# Mutating a nanobody against snaclec jerdonibitin subunit alpha

The surface this nanobody covers on snaclec jerdonibitin subunit alpha is built mostly from loops and short helices. It offers a broad spread of aromatic and aliphatic side chains, several glutamates, an arginine, and exposed backbone available for hydrogen bonding.

Target sequence: DCPFDWSSFRQYCYRVFKQLKTWEDAERFCSEQVKGARLVSIESYREAVFVAQLLSENIKATKSHVWIGLSVENKGQQCSSKWSDGSSVSYENLVKPFSKKCFVLKKESEFHKWFNVYCGQQHLFMCKFLRPR

Starting nanobody: QLQLQESGPGLVKPSETLSLTCTVSGGSVENLIDIWSWIRQPPGKGLEWIGHINPPVGPNYNPSLENRVTISVDTSKNQFSLKLSSVTAADTAVYYCARARLRRGGGISPPYRGQGTLVTVSS

In silico complex, binder last:
């Protein structure tokens, strides 16, 4: 059973929030709404379809972008110890395309594609939490 | 358990297109948090990242190769592929496909790598 203003999909509850926040502030806001809530993670095609539908129903403005719960941080990251024998270029190149570190969904892709953006930008967001037993 | 198997011709003539396929079992190329990569290792040299694809983000290529590289996914066969055009002897290498995973809270997991396949570019 999801709370009144939250939508259900499988074992999770989801809610769109229309306040503009940075990624970090949005993540914190989610955790303050319901224990265990975080910015939405999207791991399967069926979940992606559900999220896209929910966003389309809730967001009409074409310029509104929505944070997802994915960030790629470069915290003390080693050069690829599993790939390289003394060369780290291949691992660094794996991470460089995500240099802005955070991701949004955009209405122009019907909320299906993930766009790499700077985490300090302010966007709408969706929270997700595991349904209480 | 995830298994990655590279396949394709072991010999390619100069100026032609090198074409390789990675068959995925124990996993799905449609998984949205996975990054499907091609890397190569010329004889006696270090690993070189060629490029990768993550379905919702799309492909990204090594700038030094991007004019010659295409990486694509075939969901019906659970495969992803590499095409490298206009090859020369410098493209002789062991080619590997790999899976990395985007992690919540930061980073990209270390790649799980296939066994590799040698491609020789020679007349």
């Amino acid at each position: 059973d999801c709370p009144f203003d939250w939508s259900s999909f499988r074992q999770y509850c989801y809610r769109v929030f229309k306040q503009l926040k940075t990624w970090e502030d949005a993540e914190r806001f989610c955790s303050e709404q319901v224990k265990g809530a975080r910015l939405v993670s999207i791991e399967s095609y069926r979940e992606a379809v559900f999220v896209a539908q929910l966003l389309s129903e809730n967001i009409k403005a074409t310029k509104s972008h929505v944070w997802i719960g994915l960030s790629v941080e470069n915290k003390g990251q080693q050069c690829s110890s599993k790939w390289s024998d003394g060369s780290s270029v291949s691992y660094e190149n794996l991470v460089k395309p995500f240099s802005k570190k955070c991701f949004v969904l955009k209405k122009e892709s019907e909320f299906h594609k993930w766009f790499n953006v700077y985490c300090g930008q302010q966007h709408l967001f969706m929270c997700k939490f595991l349904r209480p037993r | 358990q995830l298994q990655l198997q590279e396949s394709g011709p072991g010999l390619v003539k100069p100026s032609e297109t090198l074409s390789l396929t990675c068959t995925v079992s124990g996993g799905s190329v449609e998984n949205l948090i996975d990054i499907w990569s091609w890397i190569r290792q010329p004889p006696g040299k270090g690993l070189e990242w060629i490029g990768h694809i993550n379905p919702p983000v799309g492909p990204n290529y090594n700038p030094s190769l991007e004019n010659r590289v295409t990486i694509s996914v075939d969901t019906s066969k659970n495969q992803f592929s590499l095409k490298l055009s206009s090859v020369t002897a410098a493209d002789t290498a062991v080619y590997y496909c790999a899976r990395a995973r985007l992690r919540r809270g930061g980073g990209i997991s270390p790649p799980y790598r296939g066994q590799g396949t040698l491609v020789t570019v020679s007349s």

All structures and effects described here are predictions from a model, with no experiment behind them. Numbering is sequential along each chain and follows no antibody scheme.

At the outset, the binder's CDR1 lies against target E43, CDR2 covers target P97, F98 and W114, and CDR3 reaches from target E27 to Y91. Framework residues lean on target W83. Each mutant is made from, and compared with, the template, meaning the best design so far.

## H to Y at position 52, P to Y at position 56

Placing tyrosine at both CDR2 positions is predicted to weaken binding greatly. In the template, H52 rests against target L94, P97 and F98, while P56 sits on target W114 and shares a backbone hydrogen bond with it. The mutant has no reliable docked arrangement. The larger rings may not fit, but neither can be blamed individually, and the template stays.

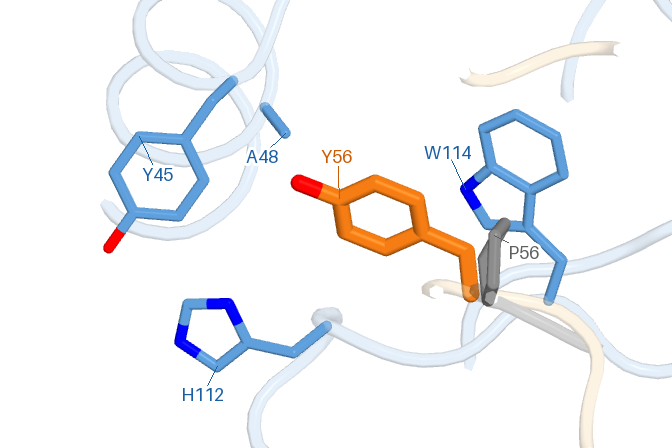
P to Y at position 56 near target Y45, H112 and W114, with the old side chain gray, the new one orange and target residues blue. In every panel, a dashed line is a polar contact in that particular model; a bond that most other predictions lack is treated as absent in the text.

## I to Y at position 108, P to L at position 111

The calculation strongly disfavors this CDR3 pair. Binder I108 normally nestles among target V72, L94, V95 and F98, with its backbone hydrogen-bonded to target Y91, and binder P111 meets target W83 and Y91. Tyrosine may be too bulky or polar for that hydrophobic cluster, although the mutant's placement is too uncertain to show it.

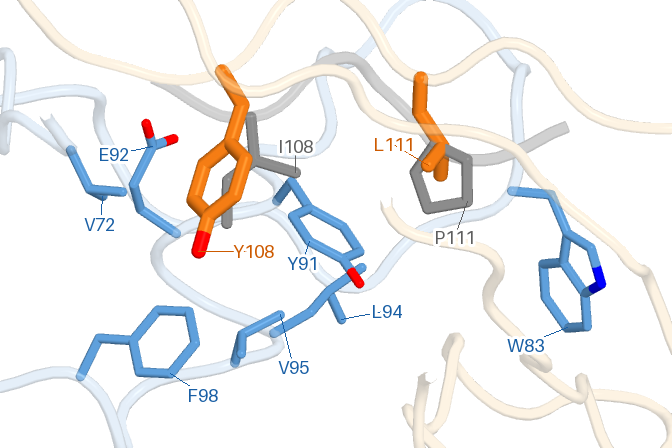
I to Y at position 108 and P to L at position 111, with target V72, W83, Y91, L94, V95 and F98.

## P to S at position 56, N to L at position 60

Predicted binding falls sharply with serine at 56 and leucine at 60. The original residues touch target W114 and P97, respectively, and no dependable pose emerges for their replacements. Both mutants lacking P56 fare badly, so its rigid ring may position the backbone for hydrogen bonding, but each carries a second mutation.

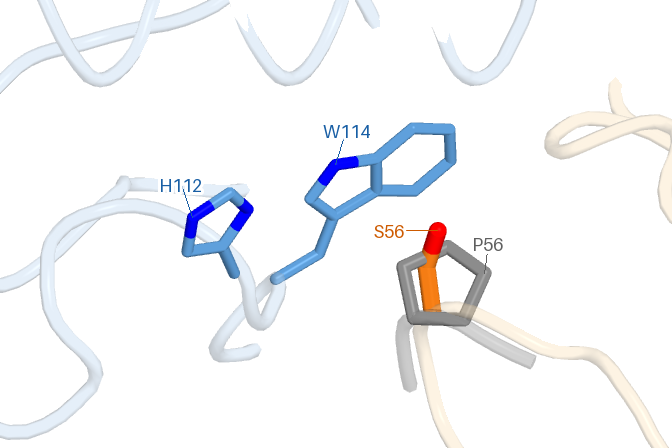
P to S at position 56, beside target H112 and W114.

## I to L at position 33, N to F at position 54

Leucine at 33 with phenylalanine at 54 leaves predicted binding about the same. Binder L33 keeps the contact with target E43 and adds W114. Binder F54 lies against target F98 and W114, where asparagine only grazed the tryptophan. However, binder H52 and V57 lose touch with target F98, perhaps cancelling the gain. Neither mutation is kept.

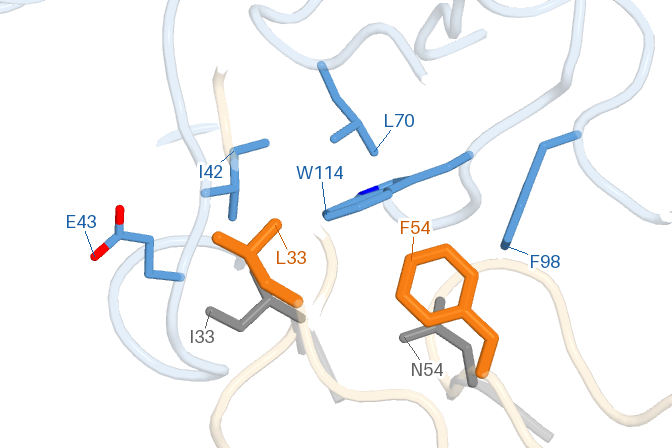
I to L at position 33 and N to F at position 54, with target E43, F98 and W114.

## L to A at position 32

Trimming this CDR1 leucine to alanine is predicted to weaken binding severely. Binder L32 covers target E43, S44 and W114 and makes a backbone hydrogen bond to E43. With alanine, the complex cannot be placed with confidence. Since alanine could offer the same backbone bond, the leucine's nonpolar bulk is probably what matters.

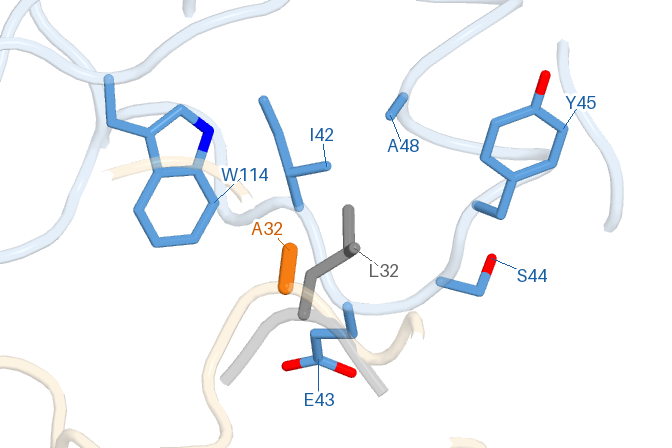
L to A at position 32, among target I42, E43, S44, Y45 and W114.

## R to K at position 104

Lysine in place of this CDR3 arginine is disfavored by the calculation. Binder R104 forms a salt bridge with target E27 and hydrogen bonds to the backbone of target L39 and G69, despite lying against the like-charged target R38. Lysine holds no stable contact, and binder H52 and L102 slip off target L94 and F98, respectively. Positive charge alone appears insufficient here.

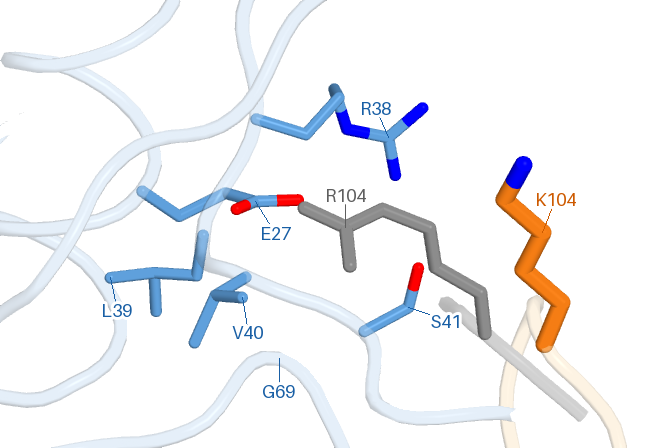
R to K at position 104, with target E27, R38, L39 and G69.

## G to R at position 105

Arginine at 105 is predicted to strengthen binding. The glycine merely brushed target S71, whereas the new side chain lies on target W23 and forms a salt bridge with target E24. Binder R104 also gains a backbone hydrogen bond to target S71. These gains seem to outweigh bringing another positive charge near target R38. This mutant becomes the template.

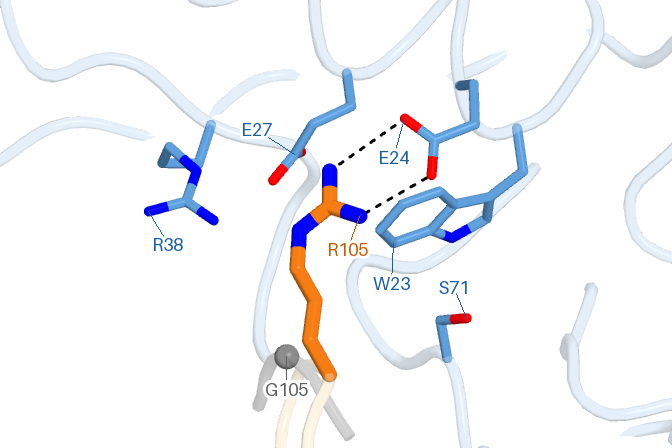
G to R at position 105, with target W23, E24, R38 and S71.

## I to R at position 33, R to H at position 104

The calculation favors arginine at 33 combined with histidine at 104. Where isoleucine simply touched target E43, binder R33 adds a salt bridge to it and reaches target L70. Binder H104 exchanges the salt bridge with target E27 for a hydrogen bond, fits against target W23, R38 and L39, and bonds to the backbone of target G69 and S71. A largely neutral ring may be a better neighbor for R38, though this pair cannot apportion the credit. Both mutations enter the template.

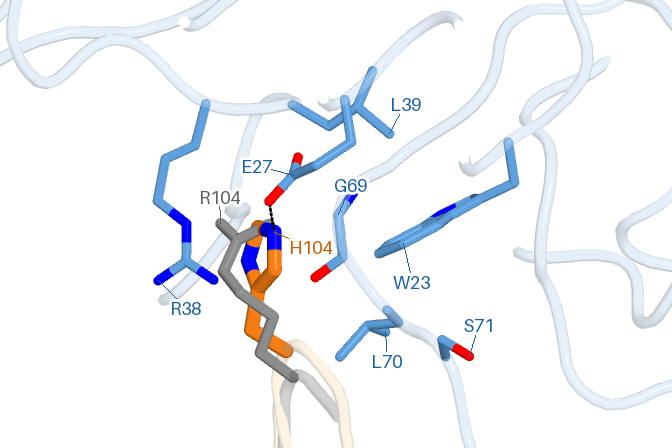
R to H at position 104, with target W23, E27, R38, L39, G69 and S71.

## A to F at position 98

Phenylalanine at binder position 98 makes little difference to predicted binding. The alanine touched target W83, but the ring meets target L94 instead. Meanwhile binder I39 loses target W83 and binder P111 loses target L94. The added bulk appears only to redistribute the packing, and the template keeps alanine.

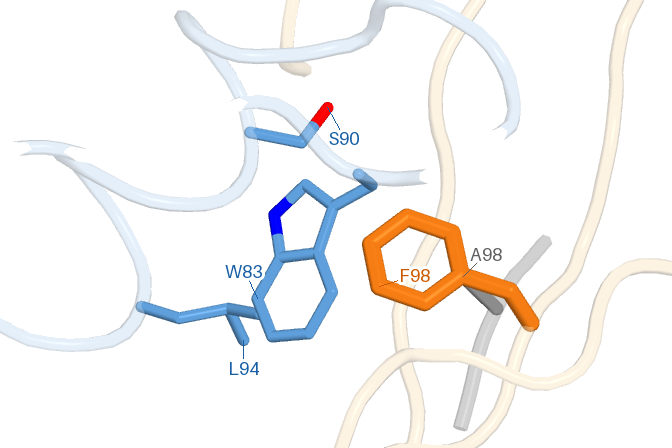
A to F at binder position 98, near target W83, S90 and L94.

## N to Y at position 60, H to G at position 104

Tyrosine at 60 with glycine at 104 is predicted to weaken binding. Binder Y60 retains target P97 and adds K96, but G104 preserves only the backbone bond to target S71. Binder R105 also switches its salt bridge from target E24 to E27. Losing the histidine's packing and hydrogen bonds is a plausible cause, although the tyrosine may contribute.

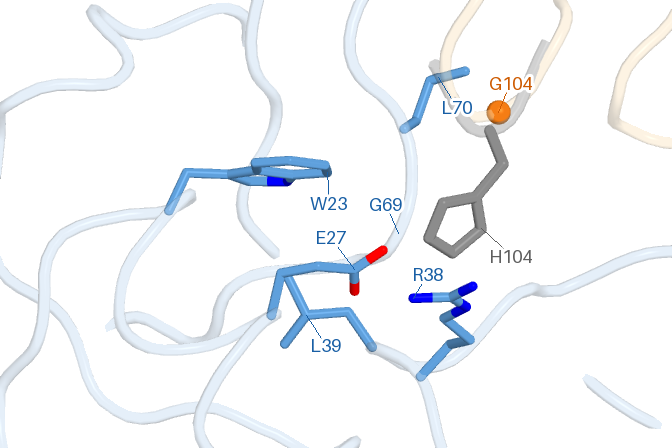
H to G at position 104, with target W23, E27, R38, L39 and G69.

## N to L at position 54, G to V at position 107

Together, leucine at 54 and valine at 107 are favored by the calculation. Binder L54 turns a glancing contact with target W114 into packing against both W114 and F98. Binder V107 lies against target E73 and Y91, where glycine offered a backbone bond to E73. Binder L32 and P55 also pick up target I42 and Y45, respectively.

Some packing on target F98 and F103 is lost elsewhere, but the new nonpolar contacts presumably more than compensate. Both mutations are carried forward, their separate contributions unknown.

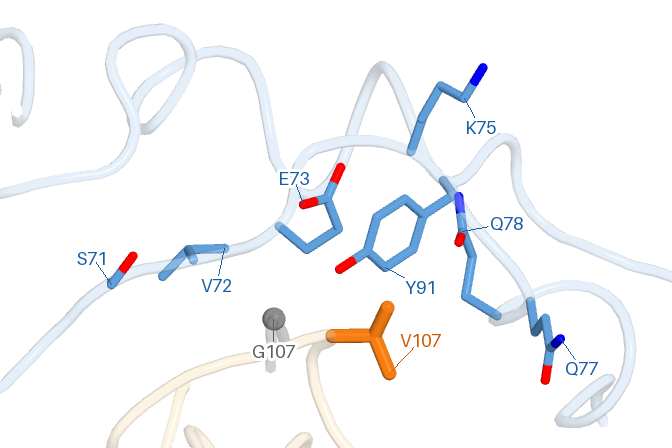
G to V at position 107, with target S71, V72, E73 and Y91.

## P to K at position 55, R to N at position 103

Lysine at 55 with asparagine at 103 is predicted to weaken binding greatly. Binder P55 rested on target Y45, and lysine finds no lasting partner. Position 103 only skims target L70 with either residue. CDR1 suffers too, as binder E30 leaves target Y45 and binder L32 loses its packing and backbone bond with target E43. The proline may help seat both loops, though an indirect role for R103 remains possible.

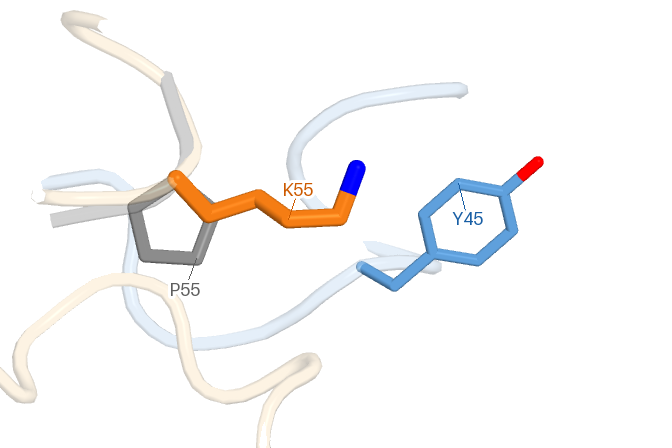
P to K at position 55, beside target Y45.

## L to K at position 32, I to D at position 108

Introducing lysine at 32 and aspartate at 108 is strongly disfavored. Binder K32 still touches target E43, S44 and W114, but gives up I42, Y45 and the backbone bond to E43. Binder D108 keeps none of the isoleucine's contacts with target V72, Y91, V95 and F98. Burying a charge is costly, which probably makes both sites poor homes for these residues.

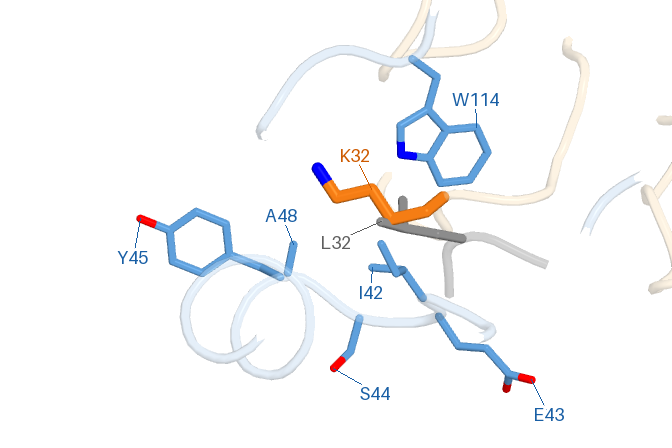
L to K at position 32, among target I42, E43, S44, Y45 and W114.

## H to R at position 104, P to L at position 111

Restoring arginine at 104 alongside leucine at 111 weakens predicted binding. Binder R104 regains its salt bridge with target E27, but loses the packing on target W23 and L39 and again puts a charge beside target R38. Binder L111 touches target W83 just as proline did, so the more visible change is at 104. The template is unchanged.

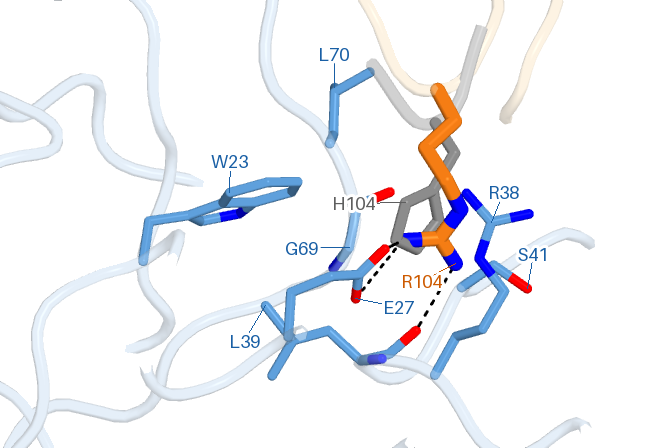
H to R at position 104, with target W23, E27, R38, L39, G69 and L70.

## H to R at position 104

On its own, arginine at 104 is disfavored by the calculation. It again trades packing on target W23 and L39 for a salt bridge to target E27, close to the positive R38. Further along the loop, binder G106 and V107 lose their contacts with target E73. This single mutation isolates a preference for histidine in this template, and suggests that arginine could account for the preceding result as well.

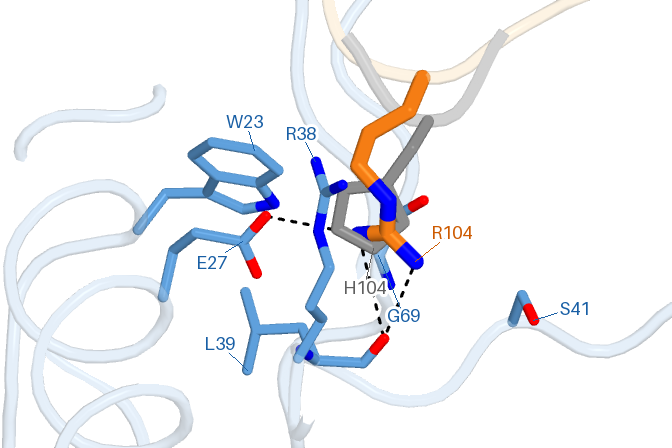
H to R at position 104, with target W23, E27, R38, L39, S41 and G69.

## The final design and what the target wants

The best design carries I to R at position 33, N to L at position 54, R to H at position 104, G to R at position 105 and G to V at position 107. It is predicted to bind far more strongly than the starting nanobody, with a confidently modelled interface.

Final sequence: QLQLQESGPGLVKPSETLSLTCTVSGGSVENLRDIWSWIRQPPGKGLEWIGHILPPVGPNYNPSLENRVTISVDTSKNQFSLKLSSVTAADTAVYYCARARLRHRGVISPPYRGQGTLVTVSS

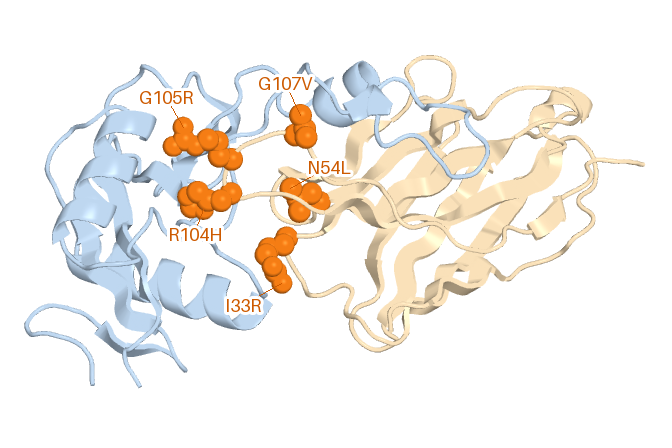
The whole final complex, with the target pale blue, the binder pale orange and side chains that differ from the start as orange spheres.

The predictions favor aliphatic side chains on the target's hydrophobic patches: binder L32 against target Y45 and W114, L54 against target F98 and W114, and V107 and I108 around target Y91. The evidence is most direct for L32, since the others change only in pairs. With the same caveat, the predictions favor keeping binder P55 and P56 on target Y45 and W114.

On the polar surface, they favor arginines facing glutamates, with binder R105 at target E24 and, less certainly, binder R33 at target E43. Position 104 does best with histidine, which can pack beside target R38 while hydrogen-bonding to E27 and the target backbone.

The calculations argue against shortening L32, putting charges at 32 and 108, or using lysine or arginine at 104. None of the mutants that adds a tyrosine or phenylalanine is favored, so a new aromatic contact is best weighed against whatever it displaces.